Engineer: How does a small helical protein grip a surface where tyrosines, prolines and a valine lie among charged side chains? It has to cover nonpolar atoms without stranding charges away from water. That is the problem at this site on an HNH nuclease domain-containing protein.

The target sequence is: MKLSKTENLKFRQFLAYEYPVCQICGKAPSDDAHHVRYGCYGADKDDRKQIAVCRACHDWCHDHKHESIEKYEELADENWAEYEASL

The starting minibinder, 84 residues long, is: MPLIDAAREILPVKSIEEYEGWERRFIARLRSTPTATPRTFKKVDQILGFARWVVEEYANDPARLRIGLEEAFAILEQVARRLQ

Predicted structure:
Amino acid sequence: MKLSKTENLKFRQFLAYEYPVCQICGKAPSDDAHHVRYGCYGADKDDRKQIAVCRACHDWCHDHKHESIEKYEELADENWAEYEASL
Amino acid sequence: MPLIDAAREILPVKSIEEYEGWERRFIARLRSTPTATPRTFKKVDQILGFARWVVEEYANDPARLRIGLEEAFAILEQVARRLQ
């Protein structure tokens, strides 16, 4: 699912504000939002499924796409639910 | 004492024992802050976990310890400013 440009920016700002430490490792500041589902297997990118991670964990997720989806899709869904509750 | 000044006291920490003393004082100050919400504590808990890891990991590396604690303080400073 795509969010509008404005909606995606607001969600990414929420993630940066609420999760300043990497949600995967807890051992570095978060750097940028990462899409848990992106189109590497032909699956549609889902703007509602994002997590706040450090550069190293972002790279790990990129290198281990299938495992990262299995491990972190629920976290992404929890993040979206927290964002919706903040509105 | 202002919450931001309590946060700043993390910067001279050099050992896990000093960190735990600072953590207690900081949490006590945060609990006395009327604008702090459950979400505030959830966010702070992330930062405290990071800071503890920095102190444990870099106890024998003063340069990296300082860099990590400065990163932790920068995040705590943002939290404190939004609560005022």

Analyst: Every structure and every effect on binding here is computed, and none is measured. Each candidate is compared with the reference, meaning the best design so far.

Engineer: Take K43->L/F50->A, both in binder helix 3. K43 hydrogen-bonds to target Y17, including its backbone, and rests against Y17, E18 and P20. F50 covers target V21, K27, A28 and P29. Is this candidate predicted to be a poorer binder than the reference?

Analyst: Yes, a far poorer one, with no reliable bound arrangement. Alanine probably leaves bare the loop that the phenyl ring covers, but the two mutations cannot be judged separately.

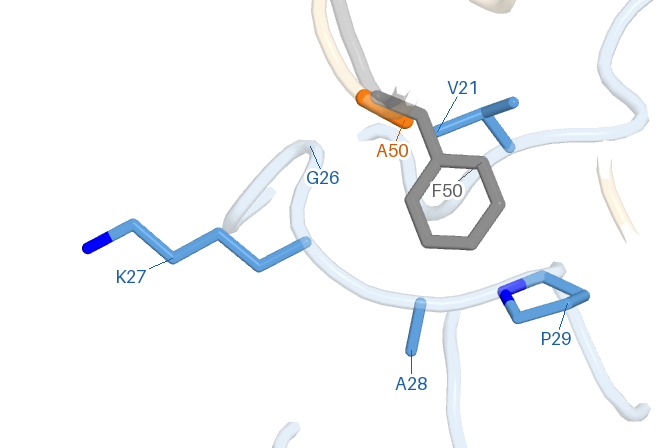
F50->A is overlaid on the earlier design's pose near target V21, K27, A28 and P29, with the old side chain gray, the new one orange and target residues blue. Each close-up shows one of several predicted models, with close polar atoms joined by dashes; a bond that most other predictions lack is treated as absent in the text.

Engineer: Judge K43->E/Q46->I. Binder K43 sits by target Y17, E18 and P20, while Q46, a turn along, hydrogen-bonds to the E18 backbone and contacts Y19 and V21. Does predicted binding drop?

Analyst: Yes, it drops steeply, and the binder's placement becomes uncertain. Glutamate may repel target E18, and isoleucine's side chain cannot form a hydrogen bond. Either or both could be responsible.

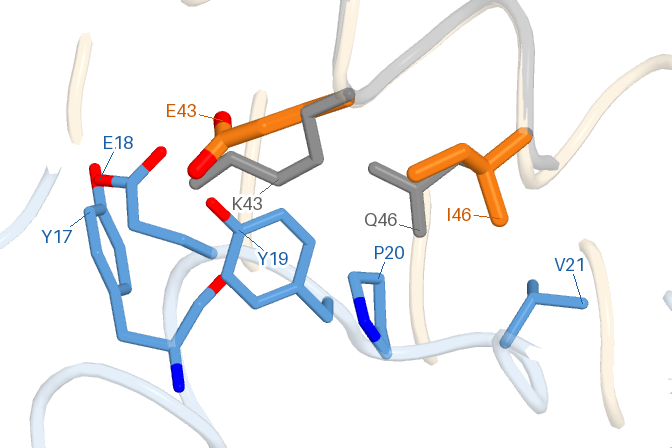
K43->E/Q46->I is overlaid on the earlier design's pose beside target Y17, E18, Y19, P20 and V21.

Engineer: In binder helix 4, E71 leans on target P29. Is the E71->R candidate expected to be a stronger binder?

Analyst: No, it is predicted to be much weaker, with no dependable complex to inspect. Arginine's length or positive charge may suit this spot badly, though a proline contact alone doesn't explain so large a loss.

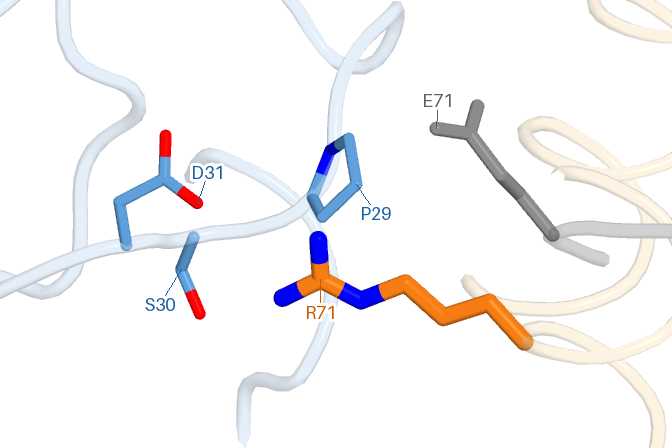
E71->R is shown with target P29, S30 and D31.

Engineer: Binder I47, in helix 3, only grazes target P20 and V21. Tighter or looser binding after I47->S?

Analyst: Far looser in the prediction, and no convincing pose emerges. Despite its light contact, isoleucine may fill a nonpolar space or brace neighbouring binder side chains in a way that small, polar serine cannot.

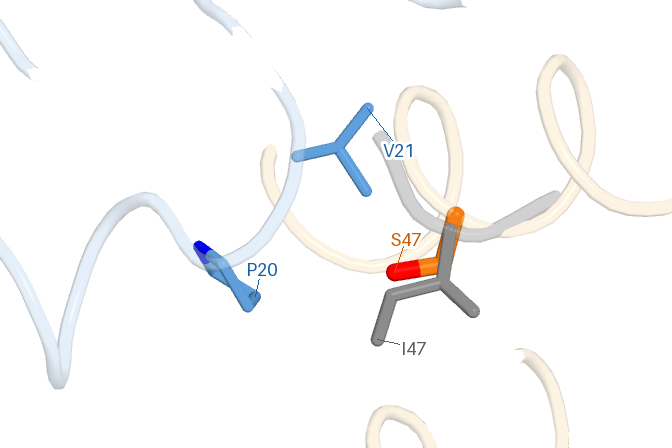
I47->S is shown beside target P20 and V21.

Engineer: K43->G removes the binder side chain that hydrogen-bonds to target Y17 and lies along E18 and P20. Is this a poorer binder in the model?

Analyst: Yes, much poorer, and its position on the target is unresolved. The starting design seems to depend on those contacts, and glycine's flexibility may also unsettle the helix.

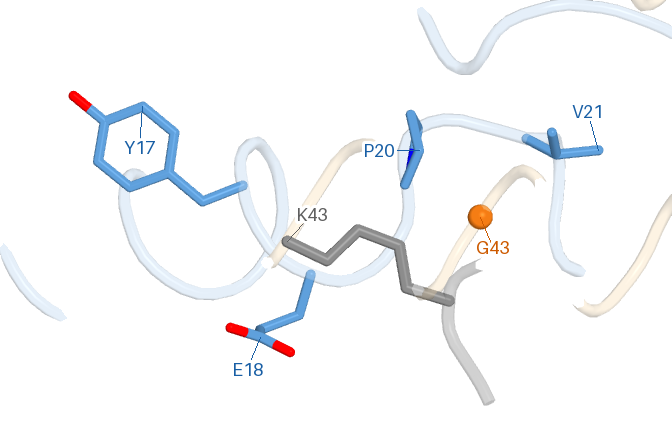
K43->G is shown with target Y17, E18, P20 and V21.

Engineer: Judge K14->R/E71->Q. Binder K14 lies in a loop with no lasting target contact, and E71 meets target P29. Does computed binding drop?

Analyst: No, it climbs, and this candidate becomes the reference. Q71 still meets P29, and R14 stays off the interface. Glutamine keeps roughly glutamate's size without a charge, so it may be easier to bury than either glutamate or arginine. That makes Q71 the likelier contributor, but neither mutation is tested alone.

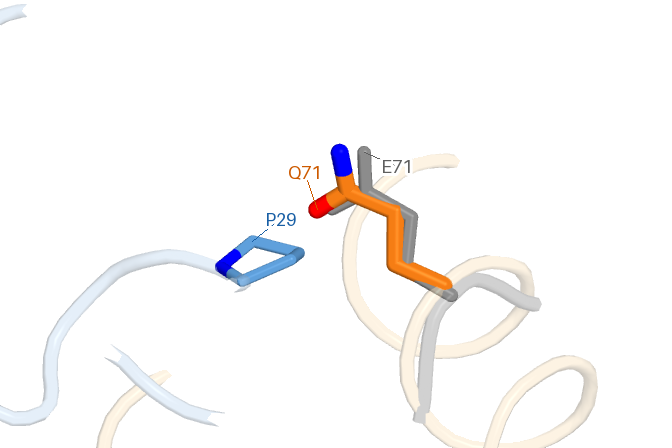
E71->Q is shown next to target P29.

Engineer: With both carried forward, consider I75->L in binder helix 4, where isoleucine touches target P20. Is this candidate a stronger binder?

Analyst: Yes, stronger by prediction, so L75 joins the reference. It reaches target P29 as well as P20, although binder K43 loses its hydrogen bond to the Y17 backbone. Leucine branches farther from the main chain, which probably lets it span both proline rings.

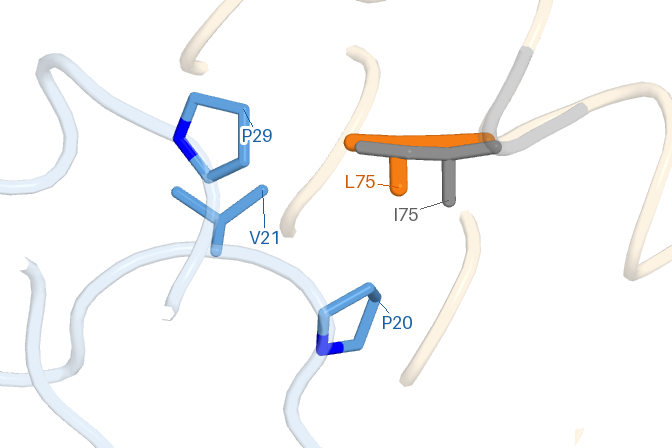
I75->L is shown among target P20, V21 and P29.

Engineer: Binder Q46 hydrogen-bonds to the backbone of target E18 and lies against Y19 and V21. Tighter or looser after Q46->K?

Analyst: Neither, really, as modelled, so the reference keeps Q46. Lysine merely brushes V21, while binder K43 regains its bond to the target Y17 backbone. That gain may offset the lost contacts.

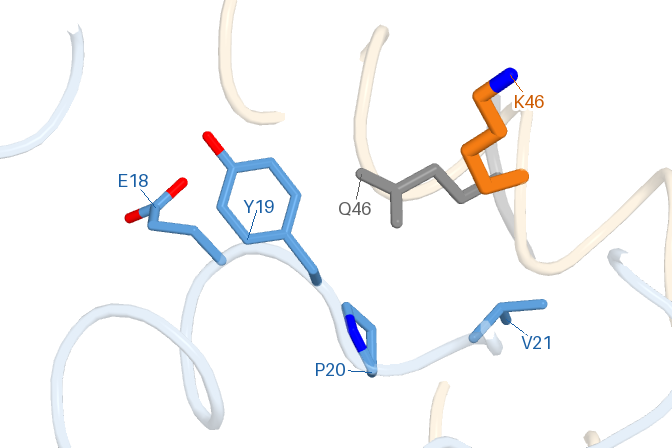
Q46->K is shown with target E18, Y19, P20 and V21.

Engineer: Consider K43->G in the current reference, where the lysine hydrogen-bonds to target Y17 and contacts Y17 and E18. Is the candidate a poorer binder?

Analyst: No, it is predicted to be about equivalent, and the reference stands. Glycine scarcely reaches target E18 and P20. Binder Q46 picks up contact with P20, and binder R39 loses its salt bridge to target E82. The same mutation is very costly in the starting design, so the changes carried since then may make the interface less reliant on this side chain.

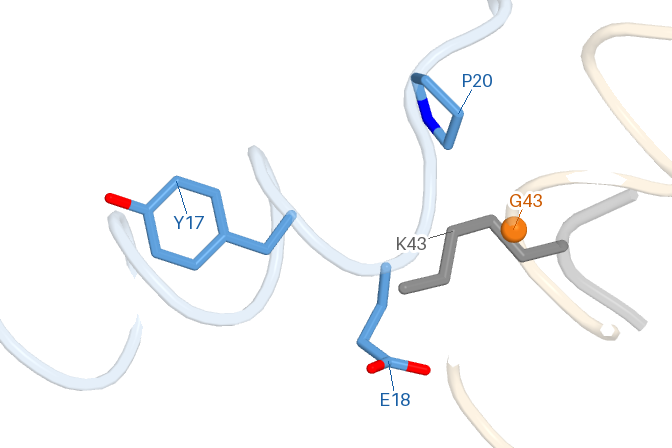
K43->G is shown beside target Y17, E18 and P20.

Engineer: Judge I47->H. Binder I47 now sits against target P20. Does binding drop?

Analyst: Yes, predicted binding drops sharply, leaving no trustworthy pose. Histidine's polar, flat ring probably fits poorly in isoleucine's place. Together with serine, it suggests that this position needs nonpolar bulk of a particular shape.

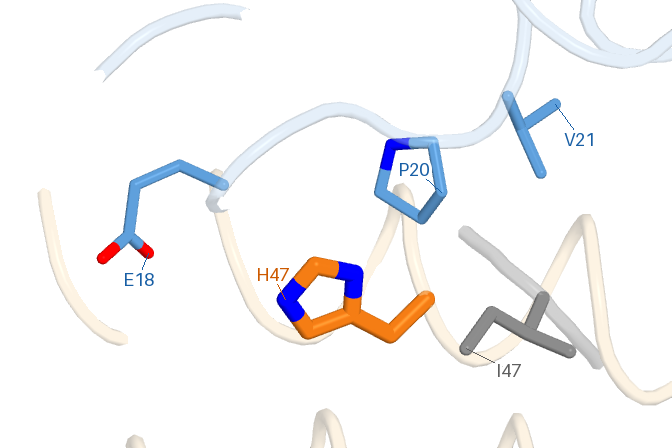
I47->H is shown with target E18, P20 and V21.

Engineer: R39->K/W53->Y alters opposite ends of the contact face of binder helix 3. R39 forms a salt bridge with target E82, and W53 rests on target K27. Is this a stronger binder?

Analyst: No, it is expected to bind about as well, and neither mutation is kept. K39 makes only glancing contact with target E18 and E82, while Y53 still rests on K27. Either aromatic ring can apparently cover the lysine's hydrocarbon stem, and the exposed salt bridge may contribute little.

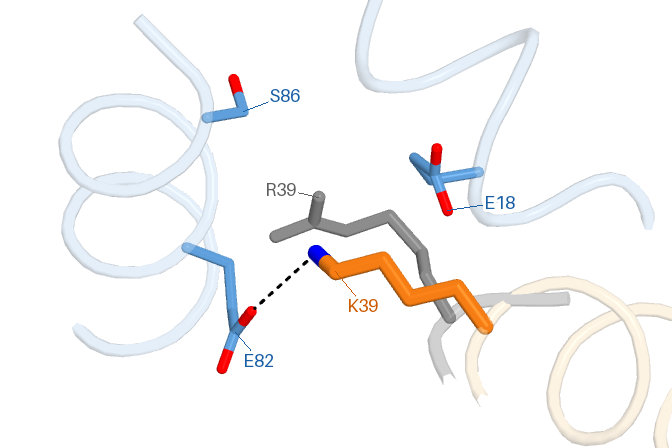
R39->K is shown near target E18, E82 and S86.

Engineer: Binder A6 in helix 1 and A28 in helix 2 make no persistent contact with the target. Tighter or looser after A6->V/A28->E?

Analyst: Neither, by prediction, so both alanines stay. The new side chains also remain off the interface, which probably explains the tolerance. Binder K43 recovers its hydrogen bond to the target Y17 backbone, with no evident benefit.

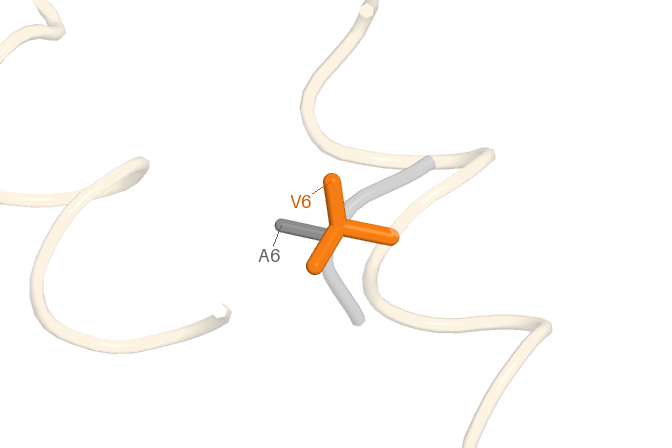
A6->V is shown with no target residue close enough to be drawn.

Engineer: Take K43->L/F50->Y. Binder K43 engages target Y17 and E18, and F50 spans target V21, K27, A28 and P29. Is this a poorer binder than the reference?

Analyst: Yes, poorer in the model, so it is set aside. L43 contacts E18 and P20 but loses Y17, while Y50 covers the same residues as phenylalanine. Binder R82 gains a hydrogen bond to the Y17 backbone. The cost could come from leucine missing Y17 or from burying the new hydroxyl, and the contacts don't settle which.

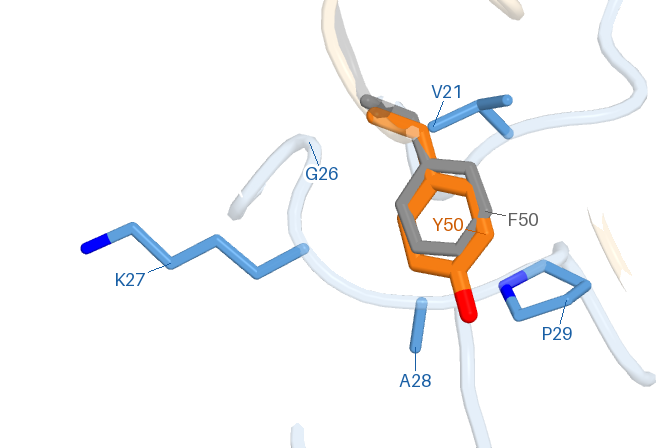
F50->Y is shown against target V21, G26, K27, A28 and P29.

Engineer: Judge I47->L/R82->L. Binder I47 touches target P20, and R82, in helix 4, lies against target Y17. Does modelled binding drop?

Analyst: Yes, it drops a long way, and the complex is too uncertain to read contacts from. Even leucine may have an unsuitable shape for position 47, or Y17 may need arginine's reach. The pairing leaves both explanations open.

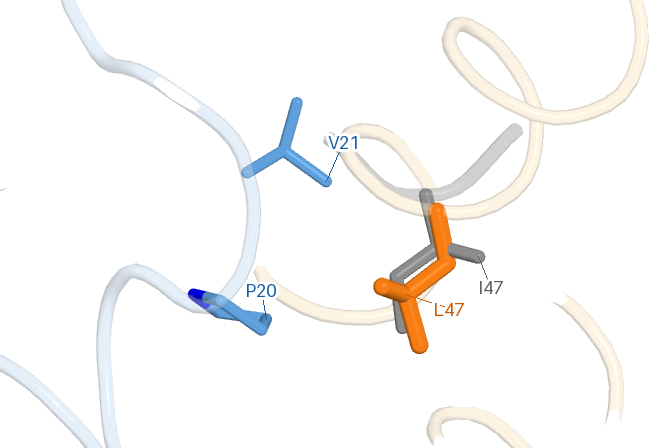
I47->L is shown beside target P20 and V21.

Engineer: K43->N puts a short amide in place of the binder lysine that hydrogen-bonds to target Y17 and runs along Y17 and E18. Is this candidate a stronger binder?

Analyst: No, it is computed to be weaker, and the reference is unchanged. Asparagine hydrogen-bonds to the Y17 backbone but gives up the packing. Since glycine is tolerated in this same reference, lost packing cannot be the whole reason. The amide may pay more to shed water than its hydrogen bond returns.

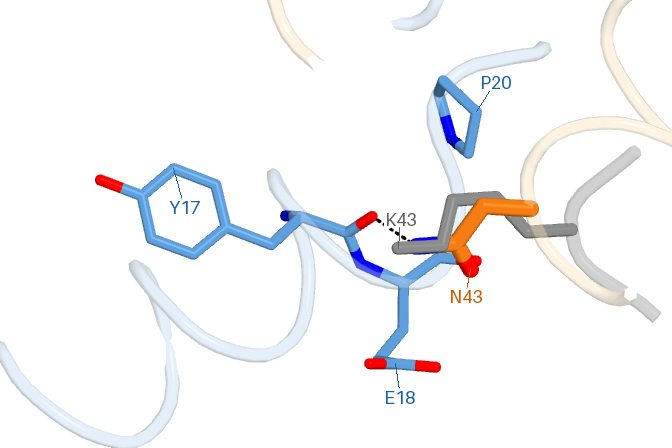
K43->N is shown with target Y17, E18 and P20.

Engineer: K43->I swaps that same lysine, with its bond to target Y17 and its contact with E18, for a branched hydrocarbon. Tighter or looser?

Analyst: Tighter, as predicted, and this becomes the reference. I43 nestles against target Y17, E18 and P20, although the hydrogen bond is gone and binder R39 loses its salt bridge to target E82. Isoleucine probably covers this patch without the cost of burying a polar group. It also reaches Y17, which leucine misses in the candidate with F50->Y, so shape may matter too.

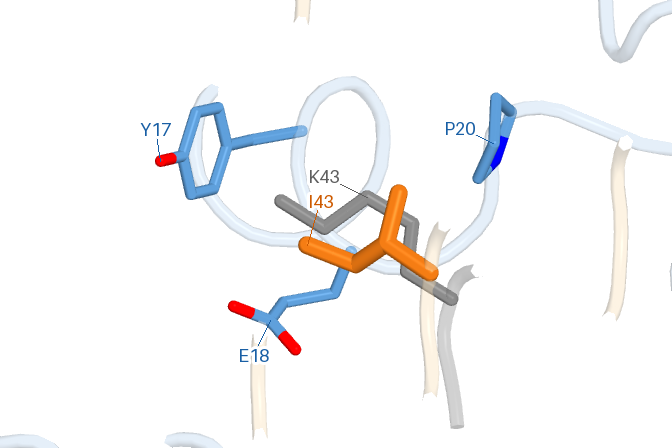
K43->I is shown with target Y17, E18 and P20.

Engineer: Which design comes out best overall?

Analyst: The one carrying K14->R/K43->I/E71->Q/I75->L. It is predicted to bind far better than the start, with a confidently modelled interface.

Its sequence is: MPLIDAAREILPVRSIEEYEGWERRFIARLRSTPTATPRTFKIVDQILGFARWVVEEYANDPARLRIGLEQAFALLEQVARRLQ

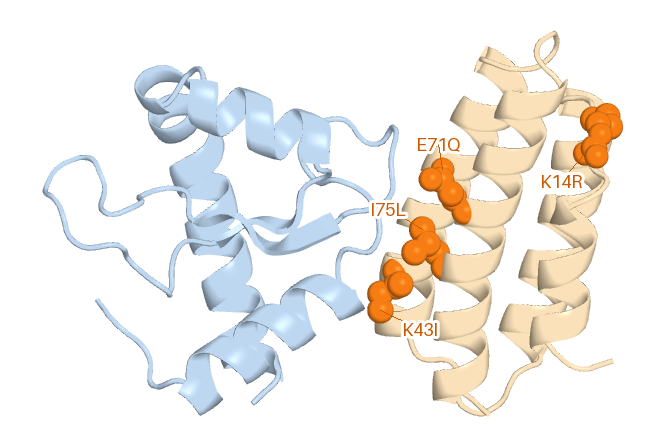
The whole final complex is shown with the target pale blue, the binder pale orange and the side chains that differ from the start as orange spheres.

Engineer: So what does this target want from a binder?

Analyst: The predictions favor closely fitted nonpolar side chains from helices 3 and 4 over target Y17, P20, V21 and P29. On the binder, that means isoleucine at 43 against Y17, E18 and P20, isoleucine at 47 on P20, and leucine at 75 across both prolines. Phenylalanine at 50 covers V21 and the stretch from K27 to P29. Neutral glutamine at 71 appears to suit P29, though its gain comes paired with K14->R.

Around that centre, binder Q46 hydrogen-bonds to the target E18 backbone, W53 covers target K27, and R82 lies on target Y17. Binder R39 and K42 form salt bridges with target E18 and E82, respectively. Positions 39, 46 and 53 show some latitude, accepting lysine, lysine and tyrosine in that order.

The predictions disfavor serine or histidine at 47, arginine at 71 and asparagine at 43, and they tolerate glycine at 43 only in an already improved design. Replacing F50 or R82, or putting a negative charge at 43 beside target E18, also looks risky, though that evidence comes only from paired mutations.